A strand with an open edge poses a double problem for a binder. Its backbone amides and carbonyls need hydrogen-bond partners in precise register, while the greasy side chains around it need a complementary surface to shield them from water. The target here, a bacterial flavoprotein domain-containing protein, presents such a strand, flanked by hydrophobic residues from nearby helices. The binder is a nanobody of 126 residues. Every structure and every change in binding described here comes from computation, and none has been confirmed by measurement.

Target sequence: MFDILVLLPCTGNTIAKLANGITDTPALMAAKAHLRNNRPLLISLSTNDALGMNMKNIGILMNTKHIFFIPFAQDNPGKKPNSMISHTELLIPSIEAALEGRQIQPVIGGAPCVE

Starting nanobody: QVQLVESGGGLVQAGGSLRLSCAVSGRTSSTFAVGWFRQAPGKEREFVATIRWSSGDTLYADSVKGRFTISRDTAKNMVFLQMNSLKIEDTALYYCAVLPFLLVGGPSDENVYQYWGQGTQVTVSS

This is the structural model for those sequences.
Amino acid sequence: MFDILVLLPCTGNTIAKLANGITDTPALMAAKAHLRNNRPLLISLSTNDALGMNMKNIGILMNTKHIFFIPFAQDNPGKKPNSMISHTELLIPSIEAALEGRQIQPVIGGAPCVE
Amino acid sequence: QVQLVESGGGLVQAGGSLRLSCAVSGRTSSTFAVGWFRQAPGKEREFVATIRWSSGDTLYADSVKGRFTISRDTAKNMVFLQMNSLKIEDTALYYCAVLPFLLVGGPSDENVYQYWGQGTQVTVSS
Repeated sequence: MFDILVLLPCTGNTIAKLANGITDTPALMAAKAHLRNNRPLLISLSTNDALGMNMKNIGILMNTKHIFFIPFAQDNPGKKPNSMISHTELLIPSIEAALEGRQIQPVIGGAPCVE
Repeated sequence: QVQLVESGGGLVQAGGSLRLSCAVSGRTSSTFAVGWFRQAPGKEREFVATIRWSSGDTLYADSVKGRFTISRDTAKNMVFLQMNSLKIEDTALYYCAVLPFLLVGGPSDENVYQYWGQGTQVTVSS
């Protein structure tokens, strides 16, 4: 069994099913098995409804032990106001943090820190 | 903590064949997949093929399907890329790479591979 499971990309449907305990796909079954063994699950969010109906599901998962996120942000706030996507260049640092039980910060952000 | 050494590159005429090898050493116990990528001069690195270590399941880039075959030898910790019907556009520096964690998703994304070899040059002439 591997030390960490990475869902990349993790779609809105997968987010919703995971948050609600639905395990009707091989991906969701693997995630449930990993969490059952107290091993980290790293989510690379990619969904058009992150700030819509899926916001509650993202909140559930962010408050779930052993679940961590690659930092994410709105990709196109002008044309896709509810869409969010992960900064996949932060994959390896996110894995390293998750293996230590830490959520890499900042977890939500679109641009560098504003001065 | 994982070292990769590619070999088998060289000069070959169009239509010819080469077999690349990748020796994986160091801490190899958590290998999920081993992939081949290539970079032609002036171009970005691109996915060629990957093989899942436990199952032998493969995935190929559309540009190489039917011509290239990836395989592995789990006893020797070796991965191979058999390249047939080579074209001039296959000229590139070829890298093997290791994915050392459980992935549900796209194993063709170079960003999911943590360890990389130095590359072996393949040059296809007319």

Residues are numbered sequentially along each chain, without an antibody numbering scheme. In the starting model, the binder's CDR3 loop lies along the target strand running from Ile4 to Leu8. The backbones of binder Leu102, Val104 and Gly106 hydrogen-bond to that strand, while binder Phe101, Val112 and Gln114 reach the helical target residues Ile95, Leu91 and Ile92, respectively. From CDR1, Ser30 and Phe32 touch target Phe2. Each mutant is made from, and compared with, the best design so far, called the incumbent.

The first swap is Leu103→Trp, and its predicted consequence for complex formation is a large loss. Binder Leu103 rests against target Val6, between the residues that pair with the strand. With tryptophan there, the model finds no reliable binding arrangement. The indole may be too bulky for this position, but there are no dependable new contacts to confirm it.

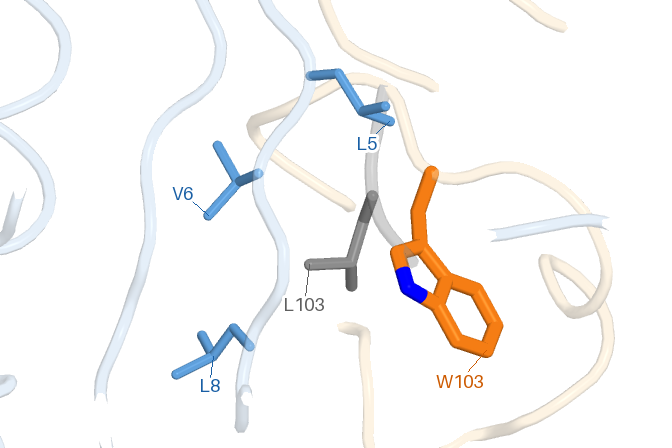
Leu103→Trp beside target Leu5, Val6 and Leu8, with the old side chain gray, the new one orange and target residues blue. Each close-up shows one of several predicted models, with close polar atoms joined by dashes; only those that persist from model to model count as bonds in the text.

Once Leu103→Phe is made, the binder is expected to grip the target far more loosely than the incumbent does. Phenylalanine is smaller than tryptophan and thoroughly nonpolar, yet the complex again becomes uncertain. A flat, rigid ring is apparently a poor substitute for leucine's branched tip against target Val6.

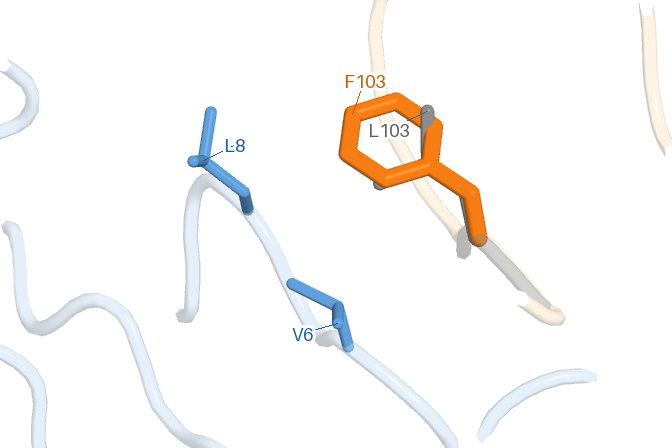
Leu103→Phe near target Val6 and Leu8.

Under Leu103→Ala, predicted affinity moves sharply downward. A methyl group can hardly crowd anything, but this mutant also lacks a credible placement. Excess bulk therefore cannot be the whole explanation at this position, and alanine probably leaves target Val6 too poorly covered. The starting design remains the incumbent.

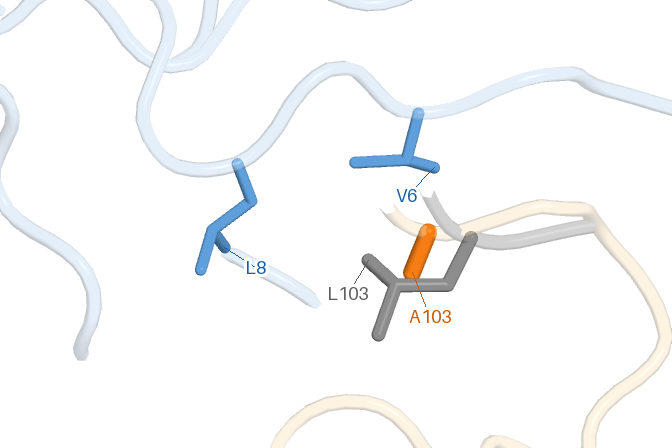
Leu103→Ala with target Val6 and Leu8 in view.

The modelled effect of Gln114→Met on target engagement is an improvement. Binder Gln114, late in CDR3, sets a polar amide side chain against target Ile92. Methionine keeps that contact and also reaches target Phe2, and its flexible, nonpolar chain plausibly suits both partners better. The neighbouring contacts rearrange as well: binder Ser30 and Phe32 now touch target Met1, Phe32 and Leu102 leave Phe2, and binder Pro100 gains a backbone hydrogen bond to Phe2. This mutant becomes the incumbent.

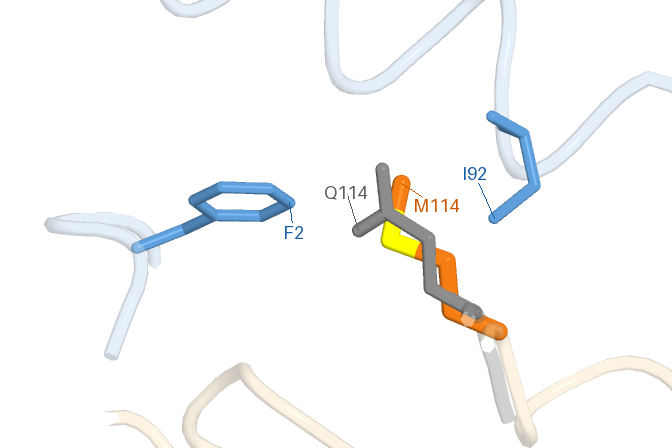
Gln114→Met with target Phe2 and Ile92.

Predicted binding by the Leu103→Asn mutant trails that of the incumbent by a wide margin. Asparagine is close to leucine in size and branches at the same carbon, but it offers an amide to the hydrocarbon of target Val6. No trustworthy complex emerges, which suggests that a similar outline is not enough without nonpolar character.

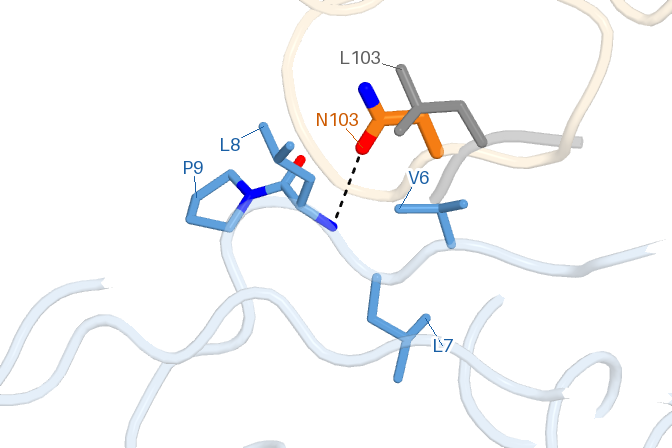
Leu103→Asn alongside target Val6, Leu7, Leu8 and Pro9.

Swap in Pro100→Trp and the nanobody ends up a much weaker binder in the prediction. Binder Pro100 lies against target Phe2 and hydrogen-bonds to its backbone, just ahead of the strand-pairing segment. The tryptophan mutant cannot be placed with confidence. Proline's ring restricts the backbone, so losing it may disturb the path of CDR3, and the added bulk may compound the problem.

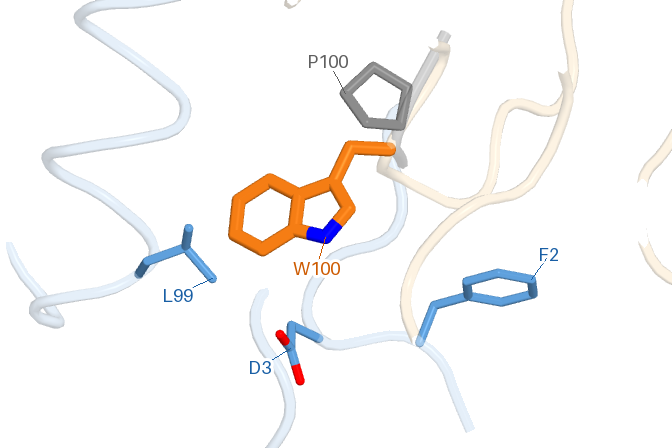
Pro100→Trp near target Phe2, Asp3 and Leu99.

For Pro100→Leu, the computed consequence is a large loss. Leucine only grazes target Phe2, and the backbone hydrogen bond is gone. Binder Ser30, Phe32 and Leu102 release target Met1, although the latter two return to Phe2. Since a moderate side chain fares badly too, proline's compact shape and backbone restraint seem to matter more than additional hydrophobic surface. Pro100 stays.

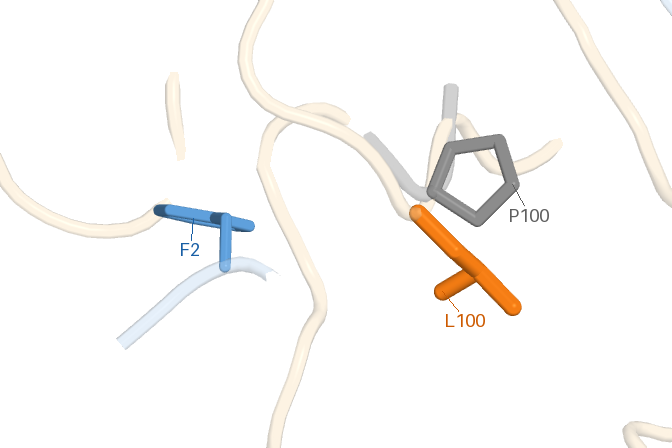
Pro100→Leu next to target Phe2.

Once Asn111→Leu is made, the binder is predicted to hold the target more tightly than the incumbent does. Binder Asn111, in CDR3, hydrogen-bonds to Thr88 in a target loop, and leucine exchanges that bond for nonpolar contact with the same residue. Threonine carries a methyl group as well as a hydroxyl, so it can accept either kind of partner. A hydrogen bond that competes with water may be worth less here than buried hydrocarbon. The new incumbent carries Leu111 along with Met114.

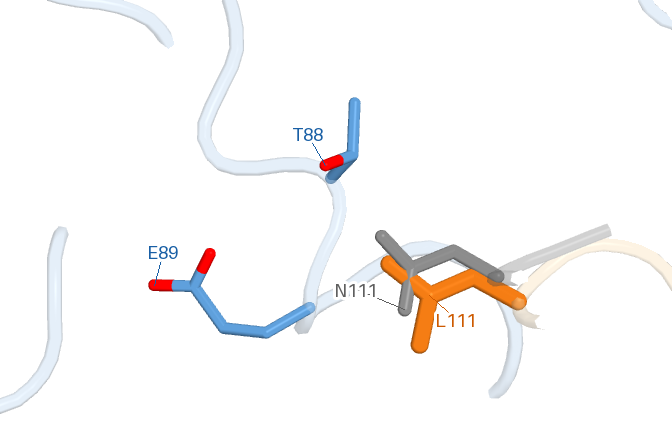
Asn111→Leu with target Thr88 and Glu89.

Under Phe32→Leu, modelled affinity moves downward. Binder Phe32, in CDR1, touches target Met1, and leucine does the same, so the contacts alone do not explain the decline. The broader aromatic face may cover the methionine better or help to support the binder's own loops. Phenylalanine is retained.

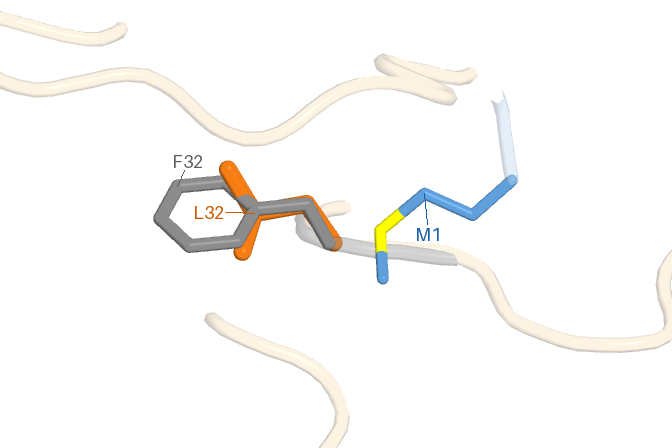
Phe32→Leu beside target Met1.

With Val104→Thr, predicted engagement is reduced relative to the incumbent. Binder Val104 pairs through its backbone with target Val6 and Leu8, while its side chain nestles against Leu7 and Ala27. Threonine keeps those side-chain contacts and the pairing with Val6, but its link to Leu8 becomes a hydrogen bond from side chain to backbone. The two residues are nearly the same shape, so the likely costs are a hydroxyl in nonpolar surroundings and less regular strand pairing.

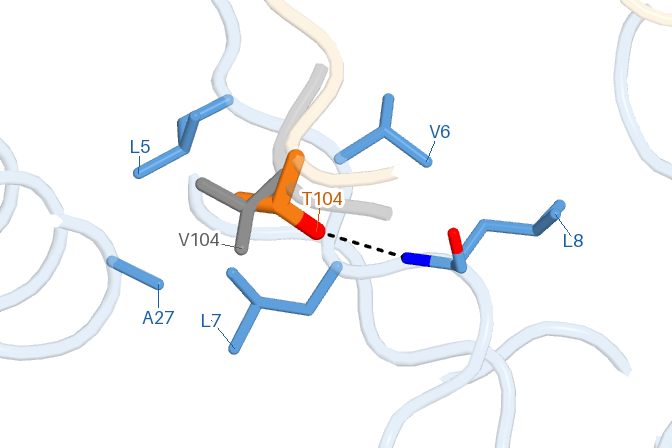
Val104→Thr among target Leu5, Val6, Leu7, Leu8 and Ala27.

Computed binding by the Leu111→Glu mutant falls far behind that of the incumbent. Glutamate restores a hydrogen bond to target Thr88, but the binder shifts on the target. Binder Ser30 and Pro100 lose their backbone bonds to target Met1 and Phe2, respectively, and binder Phe32 leaves Met1. A carboxylate is costly to strip of water, and nearby target Glu89 may repel it. As with asparagine, bonding to Thr88 appears less valuable than covering it.

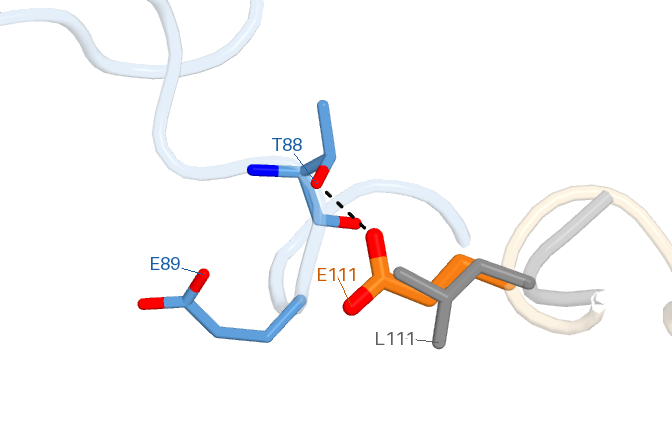
Leu111→Glu near target Thr88 and Glu89.

Swap in Tyr115→Asn and the nanobody is expected to bind about as well as the incumbent. Binder Tyr115, at the end of CDR3, only brushes target Phe2, and asparagine makes no lasting contact at all. Such a glancing touch seems to contribute little. With no advantage to the swap, tyrosine stays.

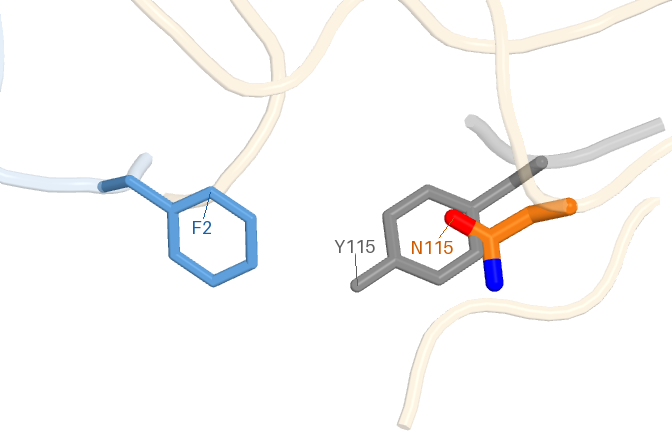
Tyr115→Asn with target Phe2.

Phe101→Ile brings a large predicted loss in complex formation. Binder Phe101 bridges target Val6 on the strand and Ile95 on a helix, and with isoleucine the model settles on no convincing complex. Isoleucine is amply hydrophobic, but it is shorter and branches next to the backbone, so it probably cannot span the space as a ring does.

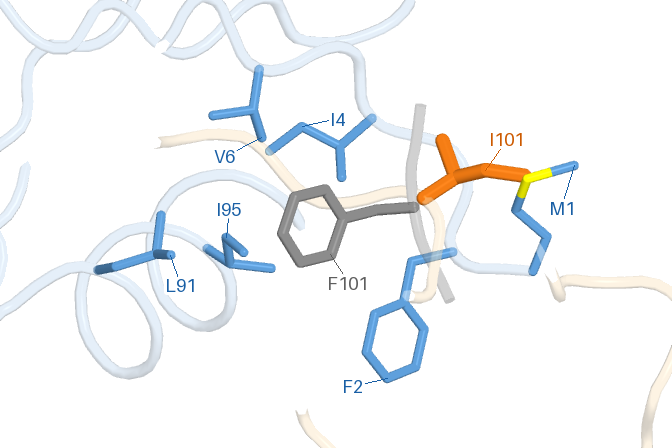
Phe101→Ile, laid onto the earlier design's pose, with target Phe2, Ile4, Val6, Leu91 and Ile95.

Once Leu111→Phe is made, the modelled grip on the target is about as tight as the incumbent's. The ring keeps the contact with target Thr88 and extends to Leu8, without any clear benefit. This position appears to favor nonpolar character while being lenient about shape. Leucine is kept.

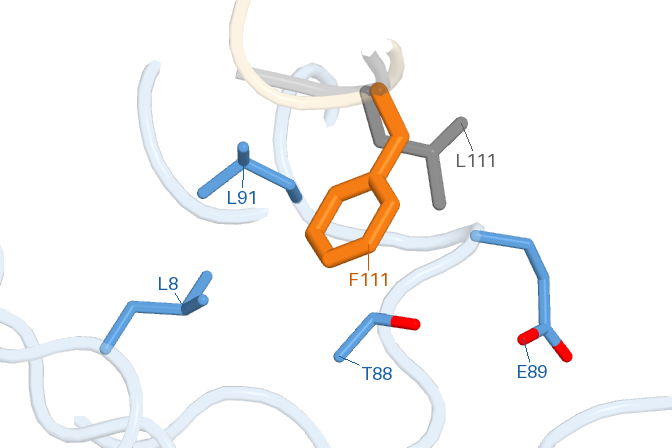
Leu111→Phe among target Leu8, Thr88, Glu89 and Leu91.

Under Phe101→Tyr, predicted affinity moves upward. Tyrosine preserves the aromatic bridge between target Val6 and Ile95 and adds contact with Ile4. Binder Ser30, Phe32 and Leu102 settle against target Phe2, while the hold of Ser30 and Phe32 on Met1 and the backbone bond from binder Pro100 to Phe2 are lost. Those interactions are thus not indispensable in themselves. No hydrogen bond to the target appears for the new hydroxyl, so the gain may come from a better-seated ring. Tyr101 joins Leu111 and Met114 in the incumbent.

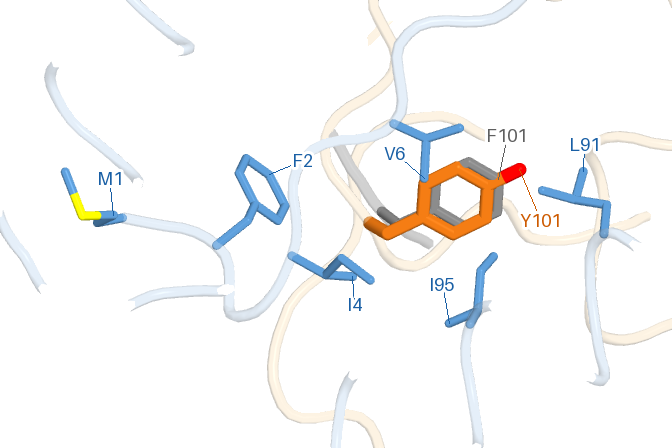
Phe101→Tyr with target Phe2, Ile4, Val6, Leu91 and Ile95.

The computed effect of Leu103→Val is a steep reduction in engagement. Valine still touches target Val6, so the contacts do not account for the size of the drop. Taken with the aromatic, small and polar replacements, the result suggests that this position needs leucine's particular combination of reach, branching and hydrophobicity.

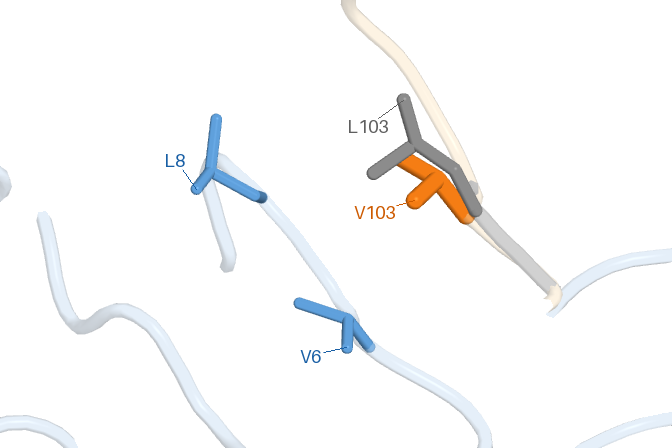
Leu103→Val beside target Val6 and Leu8.

Predicted binding by the Tyr101→Asn mutant lags far behind that of the incumbent. A short amide replaces the ring that lies against target Ile4, Val6 and Ile95, and the binder's placement becomes unreliable. If polarity alone explained tyrosine's advantage, asparagine might share it, so the aromatic body looks like the essential feature.

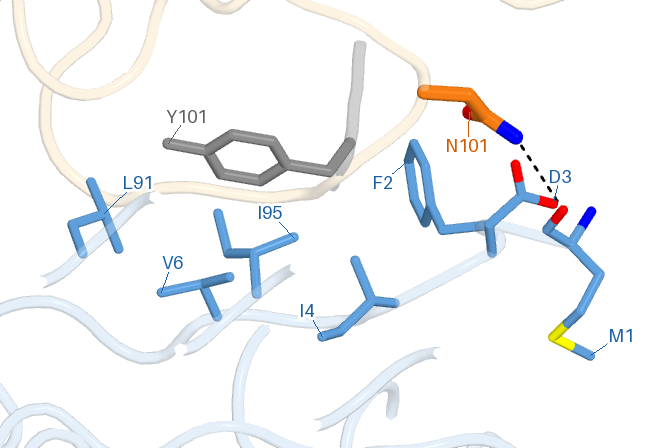
Tyr101→Asn amid target Phe2, Ile4, Val6, Leu91 and Ile95.

The best design overall carries Phe101→Tyr + Asn111→Leu + Gln114→Met. It is predicted to bind far better than the starting nanobody, and its interface is modelled with confidence.

Final nanobody: QVQLVESGGGLVQAGGSLRLSCAVSGRTSSTFAVGWFRQAPGKEREFVATIRWSSGDTLYADSVKGRFTISRDTAKNMVFLQMNSLKIEDTALYYCAVLPYLLVGGPSDELVYMYWGQGTQVTVSS

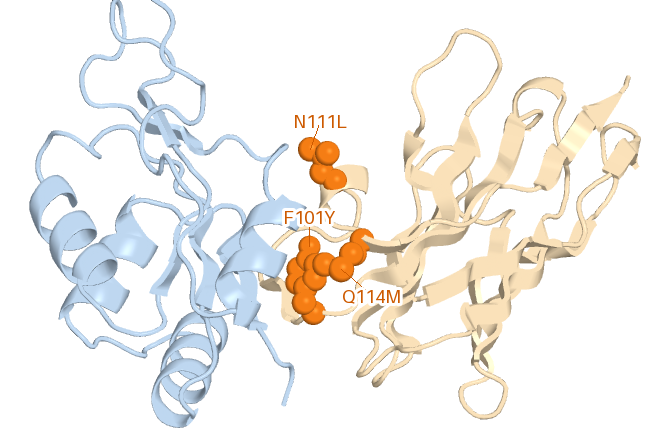
The whole final complex, with the target pale blue, the binder pale orange and the side chains that differ from the start as orange spheres.

For this target, the predictions favor a CDR3 that pairs with the exposed strand and covers the hydrophobic surface around it. Binder Leu102 and Val104 supply the backbone bonds to target Ile4, Val6 and Leu8, and valine suits the space by Leu7 and Ala27 better than threonine does. Binder position 103 calls for leucine against target Val6. Position 101 calls for an aromatic ring, preferably tyrosine, reaching Ile4, Val6 and Ile95, with proline preceding it.

Around this core, the models prefer methionine at binder position 114, which finally rests on target Ile92 and Ile95, while binder Val112 covers Leu8 and Leu91. Leucine or phenylalanine serves at binder position 111, although that residue is not among the final model's main contacts. In CDR1, phenylalanine is preferred to leucine at position 32, near the target's amino terminus, whereas binder position 115 tolerates the loss of its ring. The changes to avoid are replacing Pro100 or Leu103, removing the ring at 101, and bringing polar or charged side chains onto the nonpolar contacts, even when they offer a new hydrogen bond.